Client: What surface of riboflavin synthase does this 88-residue minibinder cover?

The target sequence is: MFSGIITHTGEVTDASRSSISIRARRDVLEKLARGASIAVDGACLTVVKKDAKSFVADIMEETMRRTTLSKLRRGAKVNLELPMTAATFLSGHIVQGHVDGVAKVKEIRKKDASFIISLEAPAEISRYLVNKGSVAINGVSLTIIEVRGQTFSVGIIPHTWKATTFGTLKAGDLVNIETDILAKYVAKLIRTKKS

The starting binder is: GKPKVISLRVEREVEEDGKRHRVEVEMRYDRKTGIAKLRIKYKGKVRERRMKLEEAEEYLKSLIEKREIELAKVLGRAIIFVKLLIEQ

Structure prediction before any mutation:
């Protein structure tokens, strides 16, 4: 499990149909072991090997189909998050690393010191998006400003813009999206009669 | 193996009625008894409760009905975290 609070980025050094090699900082690599999990742009991957500068992770076929990972090339920047231990949730939400699909960036505009990103997601994903709810975009926990049909917007504070890959996004870009399991859980809980 | 006790703290800074405050739920779940010990810090008050996980879900439902949304979010995250770890 992850929190969607991104403190590290990595750089793709090699990509194939079934694996990805990522250059990462030493403090990330020191915490990784063979068989450990790590979120890469919000997708939970398993580390199969590492060295002093990089790690390699396997990618299952379903993950390749459902995410932007199949489009990553050498030199691409990615968000990285190590799994939570017995940690406190300070400002994120629960991110499983099970990407629901891909959303498209429609527009990015600056508002005061922050940025507003408008995105479009498939109907089966957007039905779980609610105003002021949480969503993970490329593994980053964000608060939804407004939902209108299949279009929604999120606000990005300056720290998040600088610390993640969001500073490199442009209109037309594709991003991984994971809906908040709390929304799904509450919906189920409210509909289920107590027996 | 699996830990006998699942322990976590969920925090969130929120703004309600123009004021900022912190909402915190500490949950300590004992796998053997099925009892969750809750310590809730909200609007300057500390409350401690003991209940089964199912009772914590009913408490969550009641918070939603009363429109205590920010506490409901924090409690809901704690409950889901425990449920996901139980299912491992």
């Amino acid at each position: 499990m992850f929190s969607g609070i991104i403190t590290h980025t990595g750089e793709v050094t090699d990509a194939s149909r079934s694996s990805i090699s990522i250059r990462a900082r030493r403090d990330v690599l020191e915490k990784l072991a063979r068989g450990a999990s790590i979120a890469v742009d919000g997708a939970c991957l398993t580390v199969v090997k590492k060295d002093a500068k990089s790690f390699v992770a396997d990618i299952m076929e379903e993950t390749m189909r459902r995410t932007t990972l199949s489009k990553l090339r050498r030199g691409a920047k990615v968000n990285l998050e190590l799994p939570m231990t017995a940690a406190t949730f300070l400002s994120g939400h629960i991110v499983q690393g099970h990407v629901d699909g891909v959303a498209k960036v429609k527009e990015i505009r600056k508002k005061d010191a922050s940025f507003i990103i408008s995105l479009e997601a498939p109907a089966e994903i957007s039905r779980y998006l609610v105003n002021k709810g949480s969503v993970a975009i490329n593994g980053v926990s964000l608060t939804i400003i407004e939902v209108r049909g299949q279009t929604f917007s999120v606000g990005i504070i300056p720290h998040t813009w600088k610390a993640t890959t969001f500073g490199t996004l442009k209109a037309g870009d594709l991003v991984n999206i994971e809906t908040d399991i709390l929304a799904k859980y509450v919906a189920k809980l409210i509909r289920t009669k107590k027996s | 193996g699996k830990p006998k006790v699942i322990s976590l703290r969920v925090e969130r800074e929120v703004e309600e009625d123009g004021k900022r405050h912190r909402v915190e739920v500490e949950m300590r779940y004992d796998r053997k008894t099925g009892i969750a010990k809750l310590r809730i810090k909200y609007k300057g008050k500390v409350r401690e409760r003991r209940m089964k996980l199912e009772e914590a879900e009913e408490y969550l439902k009641s918070l939603i009905e009363k429109r205590e949304i920010e506490l409901a979010k924090v409690l809901g995250r704690a409950i889901i975290f425990v449920k996901l770890l139980i299912e491992q």

Consultant: It covers a largely hydrophobic helical face, formed by target I181, L182, Y185, V186, L189 and I190, along with nearby loop residues such as M1, M84, H93 and I94. The binder's first and second helices lie against this surface. All structures and binding effects discussed here are predicted by computation rather than measured at the bench.

Client: What does S7Q do in the binder's first strand?

Consultant: The predicted effect is neutral. Binder S7 only grazes target A86, while Q7 forms backbone hydrogen bonds with target A86 and T88. Binder E65 also gains a salt bridge to target K193. These added contacts bring no clear advantage, so the starting sequence remains the working design.

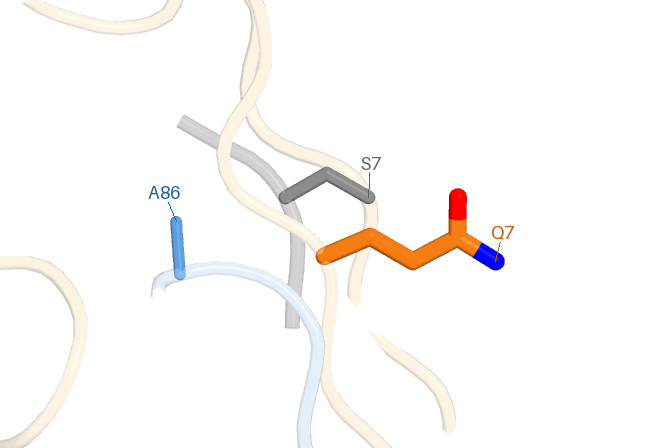
Binder S7Q is shown beside target A86, with the old side chain gray, the new one orange and the target blue. Dashes in these pictures mark polar contacts in a single prediction; some don't hold up in repeat predictions, and the text doesn't count them.

Client: What about E58G in the first helix with K83Y in the second?

Consultant: This design underperforms in silico and is set aside. Binder K83 rests against target Y185, which the tyrosine hardly reaches, and binder L84 loses target I181. G58 gives up a faint contact with target K194. Poorer packing could be responsible, as could glycine's tendency to loosen a helix.

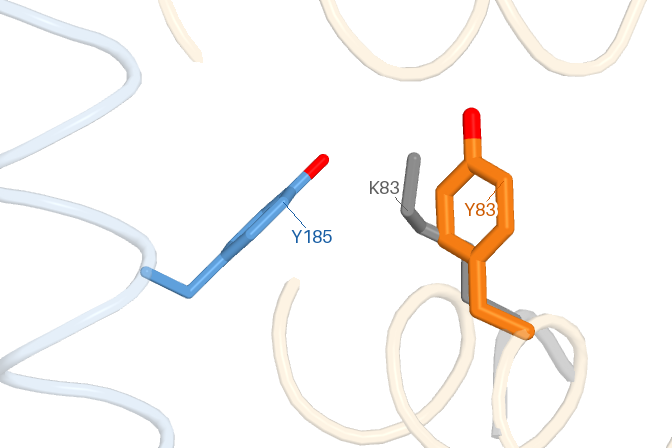
Binder K83Y is shown with target Y185.

Client: And K73D with I80V, both in the second helix?

Consultant: The pair is about level by the score and is not kept. Binder D73 loses lysine's hydrogen bond to the backbone of target K132 and most of its contact with target L182. The smaller V80 also loses L182 but holds target I94, I181 and Y185. Elsewhere, binder F81 gains target T88, perhaps offsetting some losses.

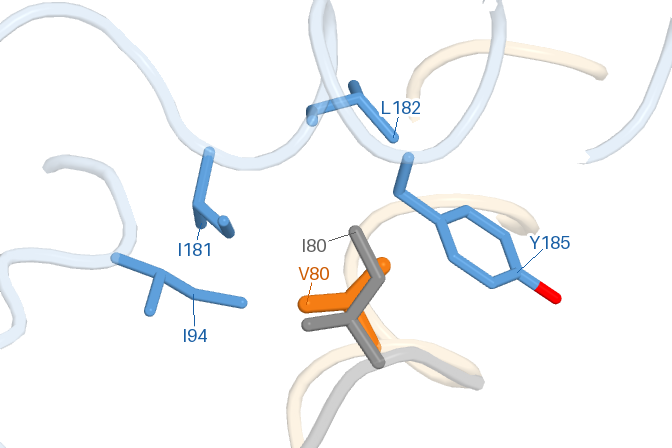
Binder I80V is shown among target I94, I181, L182 and Y185.

Client: How do E11R in the first strand and I79K in the second helix fare?

Consultant: The predicted effect is strongly negative, so neither is retained. Beforehand, binder E11 skims target F89, L90 and S91, and binder I79 sits against target Y185. The new design has no reliable placement, so its contacts cannot be read. Putting a charge at a hydrophobic contact is one possible cause.

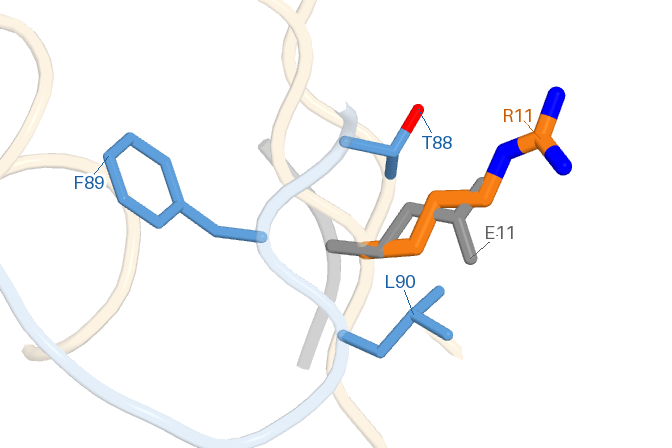
Binder E11R is laid onto the earlier design's pose, near target T88, F89 and L90.

Client: What happens with L8I in the first strand?

Consultant: It outperforms the start in silico and becomes the working design. Binder L8 has no lasting target contact, whereas I8 nestles against target T88 and L90. Binder F81 adds target T88 and I94, though binder L84 loses target I181. Isoleucine branches close to the backbone and favors strands, which may help seat this strand against the target's.

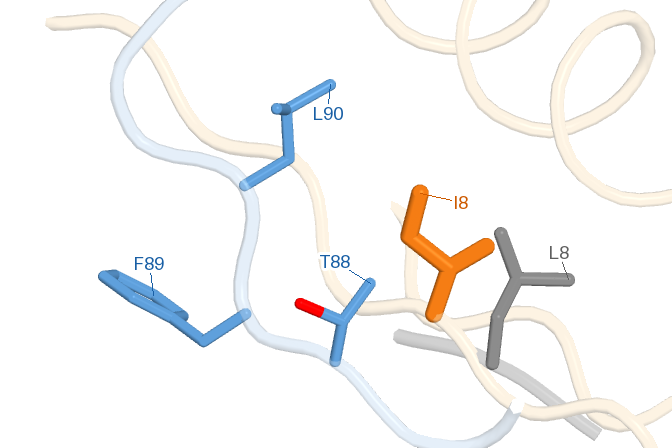
Binder L8I is shown alongside target T88, F89 and L90.

Client: With I8 present, what does S7Q do?

Consultant: It is expected to make little difference, so serine stays. Binder S7 now already has the backbone hydrogen bonds to target A86 and T88 and touches target A87. Q7 does the same, which makes sense for bonds that do not use the side chain.

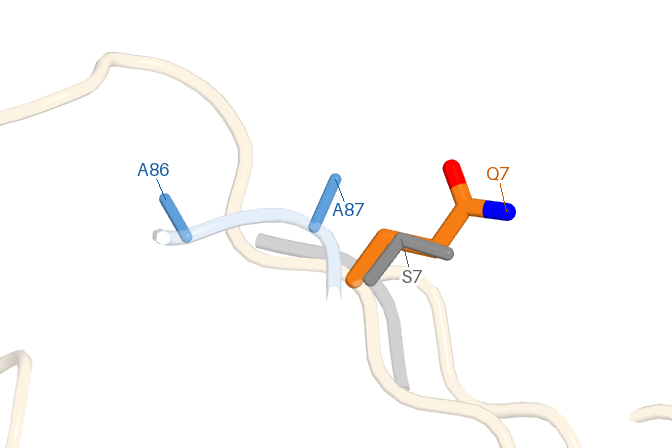
Binder S7Q is shown next to target A86 and A87.

Client: What about E58F, I64W and K83M across the two helices?

Consultant: That design is inferior by the score and is dropped. Binder position 58 stays clear of the target, W64 meets target V186 and I190 as isoleucine does, and M83 keeps lysine's contact with target Y185. With the same partners throughout, the contacts do not explain the decline.

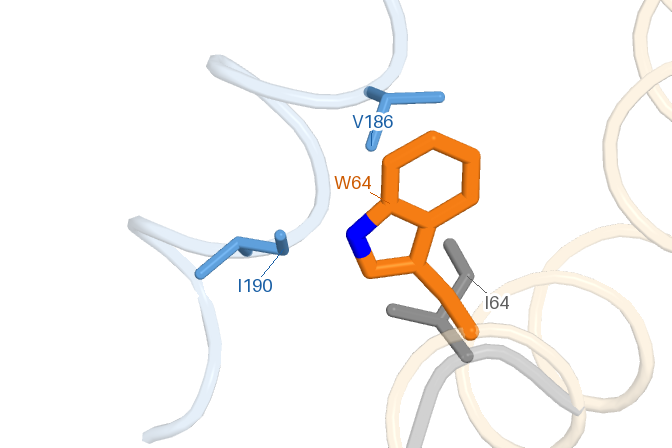
Binder I64W is shown with target V186 and I190.

Client: How does G76M with K83E, in the second helix, compare?

Consultant: It underperforms by a wide margin in silico, leaving the working design unchanged. Binder G76 just brushes target L182, while M76 presses against target L182, Y185 and V186. Binder position 83 trades packing on Y185 for a salt bridge to target K188. Despite further polar gains, binder I64, K73 and F81 lose target V186, L182 and I94, respectively. Methionine may wedge the surfaces apart, though the charge reversal could also matter.

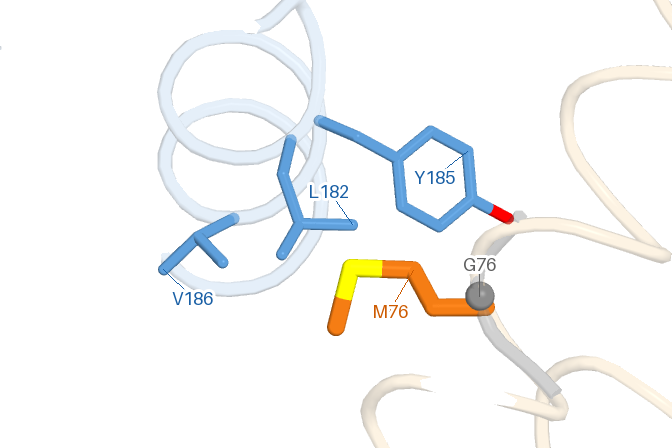
Binder G76M is shown against target L182, Y185 and V186.

Client: And G76Y alone?

Consultant: This replacement is expected to hurt greatly, and glycine stays. Where binder G76 sits lightly against target L182, tyrosine leaves the binder without a dependable predicted position. Together with the methionine design, this suggests that the helices approach too closely here for a large side chain.

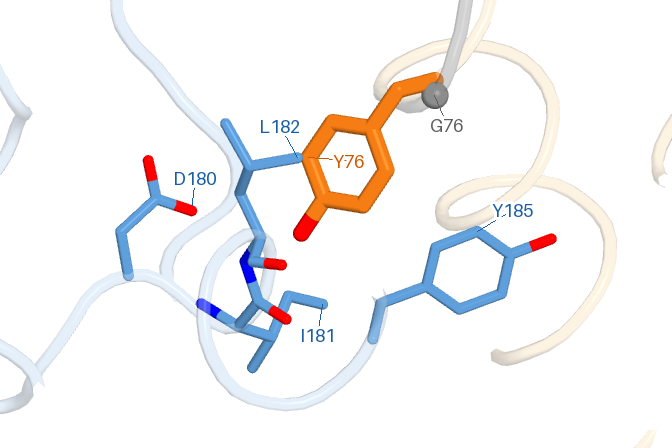
Binder G76Y is shown near target D180, I181, L182 and Y185.

Client: What do K61L in the first helix and L85F in the second do?

Consultant: Their predicted effect is positive, and both join I8 in the working design. Binder K61 has no stable contact in the preceding design, but L61 lies against target L189 and K193, although binder L60 loses L189. F85 keeps leucine's contacts with target M1 and A86 and adds target T85. Both plausibly bury more nonpolar surface, but their contributions cannot be separated.

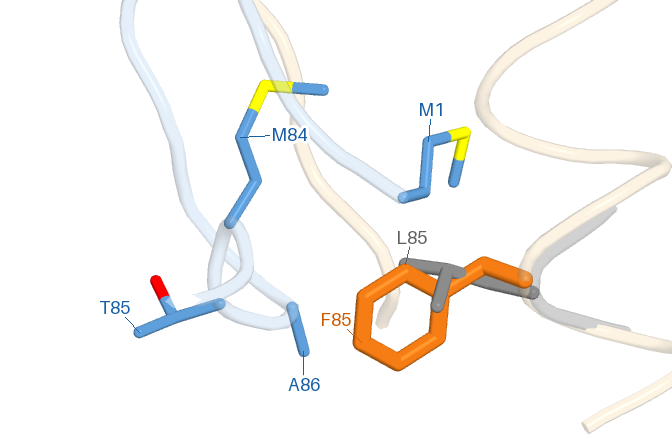
Binder L85F is shown with target M1, M84, T85 and A86.

Client: What about I6P, E57K and F81V together?

Consultant: The design is far inferior by the score and is discarded. In the first strand, binder P6 contacts target A87 instead of grazing A86, and binder S7 loses both backbone hydrogen bonds. K57 lacks glutamate's hydrogen bond to target Y185 and scarcely reaches it or L189. V81 keeps target M1 and I94 but loses M84 and T88. Proline may distort the strand pairing, though any of the three could contribute.

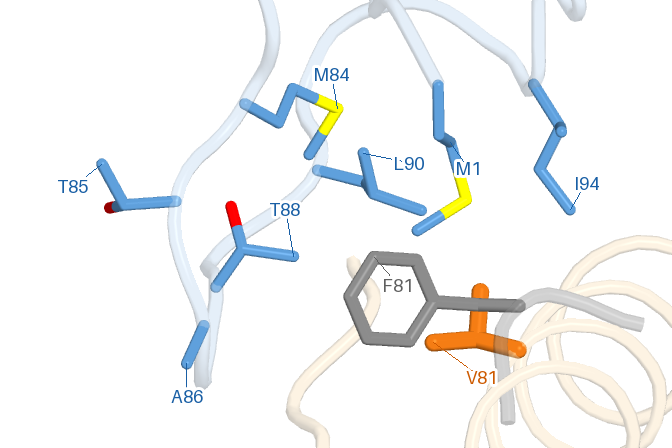
Binder F81V is shown among target residues including M1, M84, T88 and I94.

Client: How about E24D in the second strand with E54S in the first helix?

Consultant: The result is essentially a tie in silico, so neither is adopted. Binder position 24 makes no sustained target contact with either side chain, and position 54 goes from none to a glancing touch on target K193. Binder L61 adds target I190, without evident benefit.

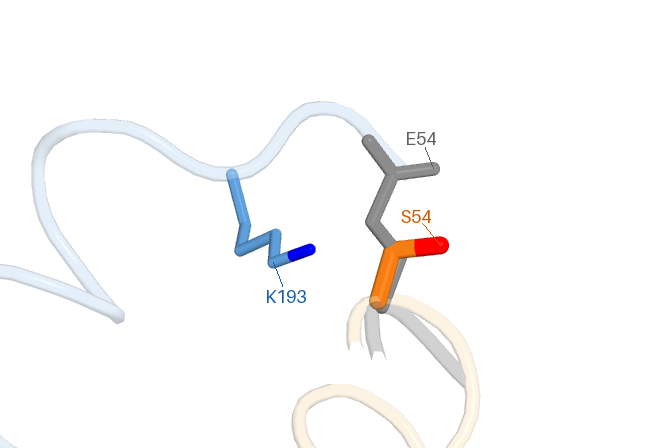
Binder E54S is shown near target K193.

Client: And E54S by itself?

Consultant: Its predicted effect is also neutral, and E54 stays. Binder S54 again only skims target K193, while binder E58 gains a salt bridge to that lysine. Position 54 appears too peripheral for this replacement to matter.

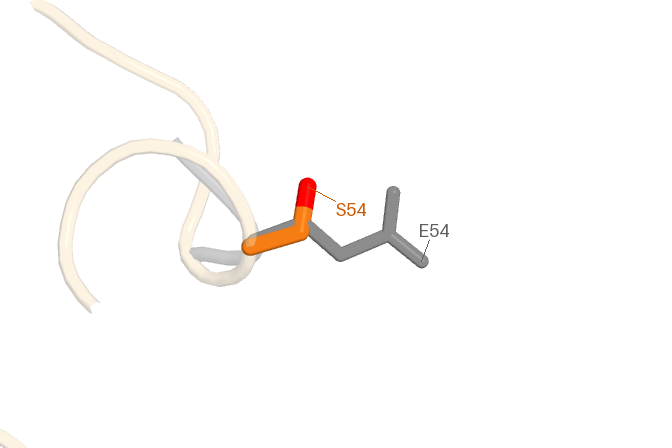
Binder E54S is shown with no target residue close enough to draw.

Client: What comes of I8V with L61S?

Consultant: The pair is expected to hurt, so I8 and L61 remain. Binder I8 packs against target L90, and L61 against target L189 and K193, but the shorter side chains hardly reach these partners. Binder L60 gains target Y185 and L189, while binder R77 loses its hydrogen bond to target S134 and F81 loses target I94. Side-chain reach probably matters at one or both replaced positions.

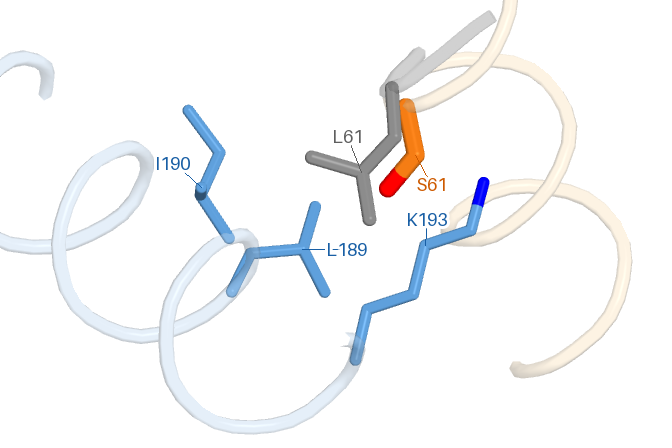
Binder L61S is shown beside target L189, I190 and K193.

Client: What about E58D and E65D in the first helix, with R77Y in the second?

Consultant: This design is superior by the score, and all three enter the working design. Binder R77 touches target I94, hydrogen-bonds to S134 and forms a salt bridge with D180. Y77 instead lies against target H93, I94, D180 and L182 and hydrogen-bonds to D180. A ring tipped with a hydroxyl seems suited to this mixed polar and nonpolar patch. However, binder D58 also turns a faint contact with target K193 into a salt bridge, so tyrosine cannot take sole credit. Binder position 65 has no persistent contact either way.

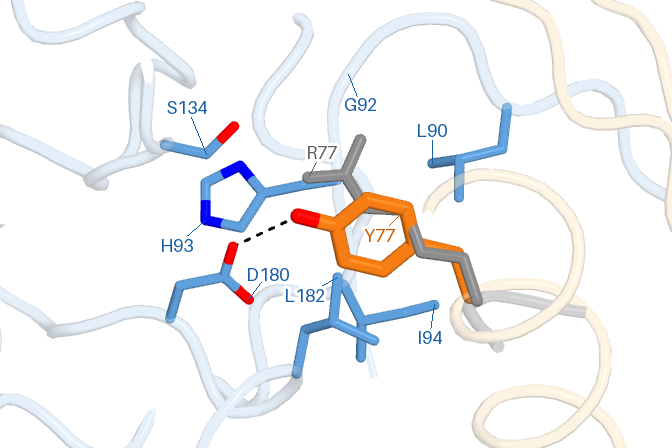
Binder R77Y is shown among target residues including H93, I94, S134, D180 and L182.

Client: How do E11L, L61Q and I80Y fare?

Consultant: They underperform severely in silico and are not kept. Binder L11 preserves glutamate's contact with target F89 and backbone bond to L90, but Q61 loses target L189. Y80 keeps target I94 and I181 and gains a hydrogen bond to Q96, while losing L182 and Y185. Binder I79 also loses target Y185, and F81 loses target I94. The ring may be too bulky here, although it is not tested alone.

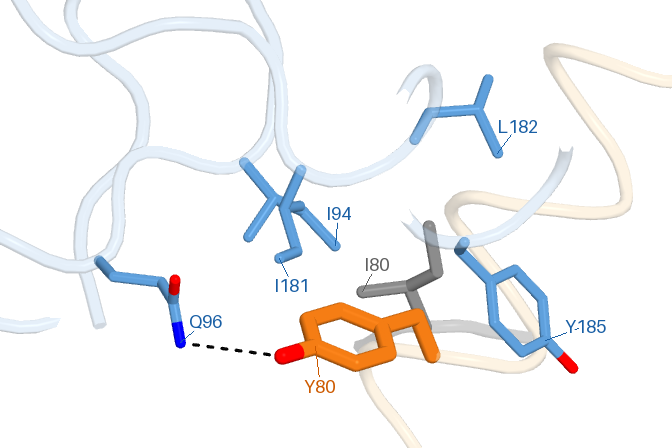
Binder I80Y is shown with target I94, Q96, I181, L182 and Y185.

Client: Which design is best overall?

Consultant: The one carrying L8I, E58D, K61L, E65D, R77Y and L85F. It is far superior to the start by the score, and its interface is predicted with confidence.

Its sequence is: GKPKVISIRVEREVEEDGKRHRVEVEMRYDRKTGIAKLRIKYKGKVRERRMKLEEAEDYLLSLIDKREIELAKVLGYAIIFVKLFIEQ

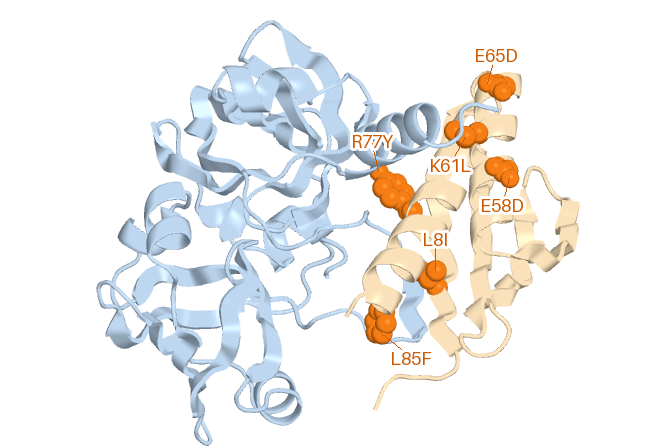
The whole final complex is shown with the target pale blue, the binder pale orange and side chains that differ from the start as orange spheres.

Client: What does this target want from a binder?

Consultant: The predictions favor a paired strand beside closely packed helices. Binder S7, R9 and E11 bond through their backbones to target A86, T88 and L90, with a branched hydrophobic isoleucine at binder position 8.

In the binder's second helix, they favor aliphatic I79 and I80 against target Y185, aromatic F81 and F85 around target M1, and tiny glycine at 76. Binder Y77 offers both a ring and a hydrogen bond at target D180, and K83 lends its long chain to target Y185. In the first helix, hydrophobic L61 and I64 cover target L189 and V186, while acidic E57 and D58 pair with target K193, and E57 also hydrogen-bonds to target Y185.

The clearest thing to avoid is bulk at binder position 76. Designs with several replacements also caution, less directly, against proline at 6, lysine at 57 or 79, tyrosine at 80, a small side chain at 81, serine or glutamine at 61, and replacing K83. In these predictions, an extra hydrogen bond or salt bridge does not reliably make up for lost hydrophobic packing.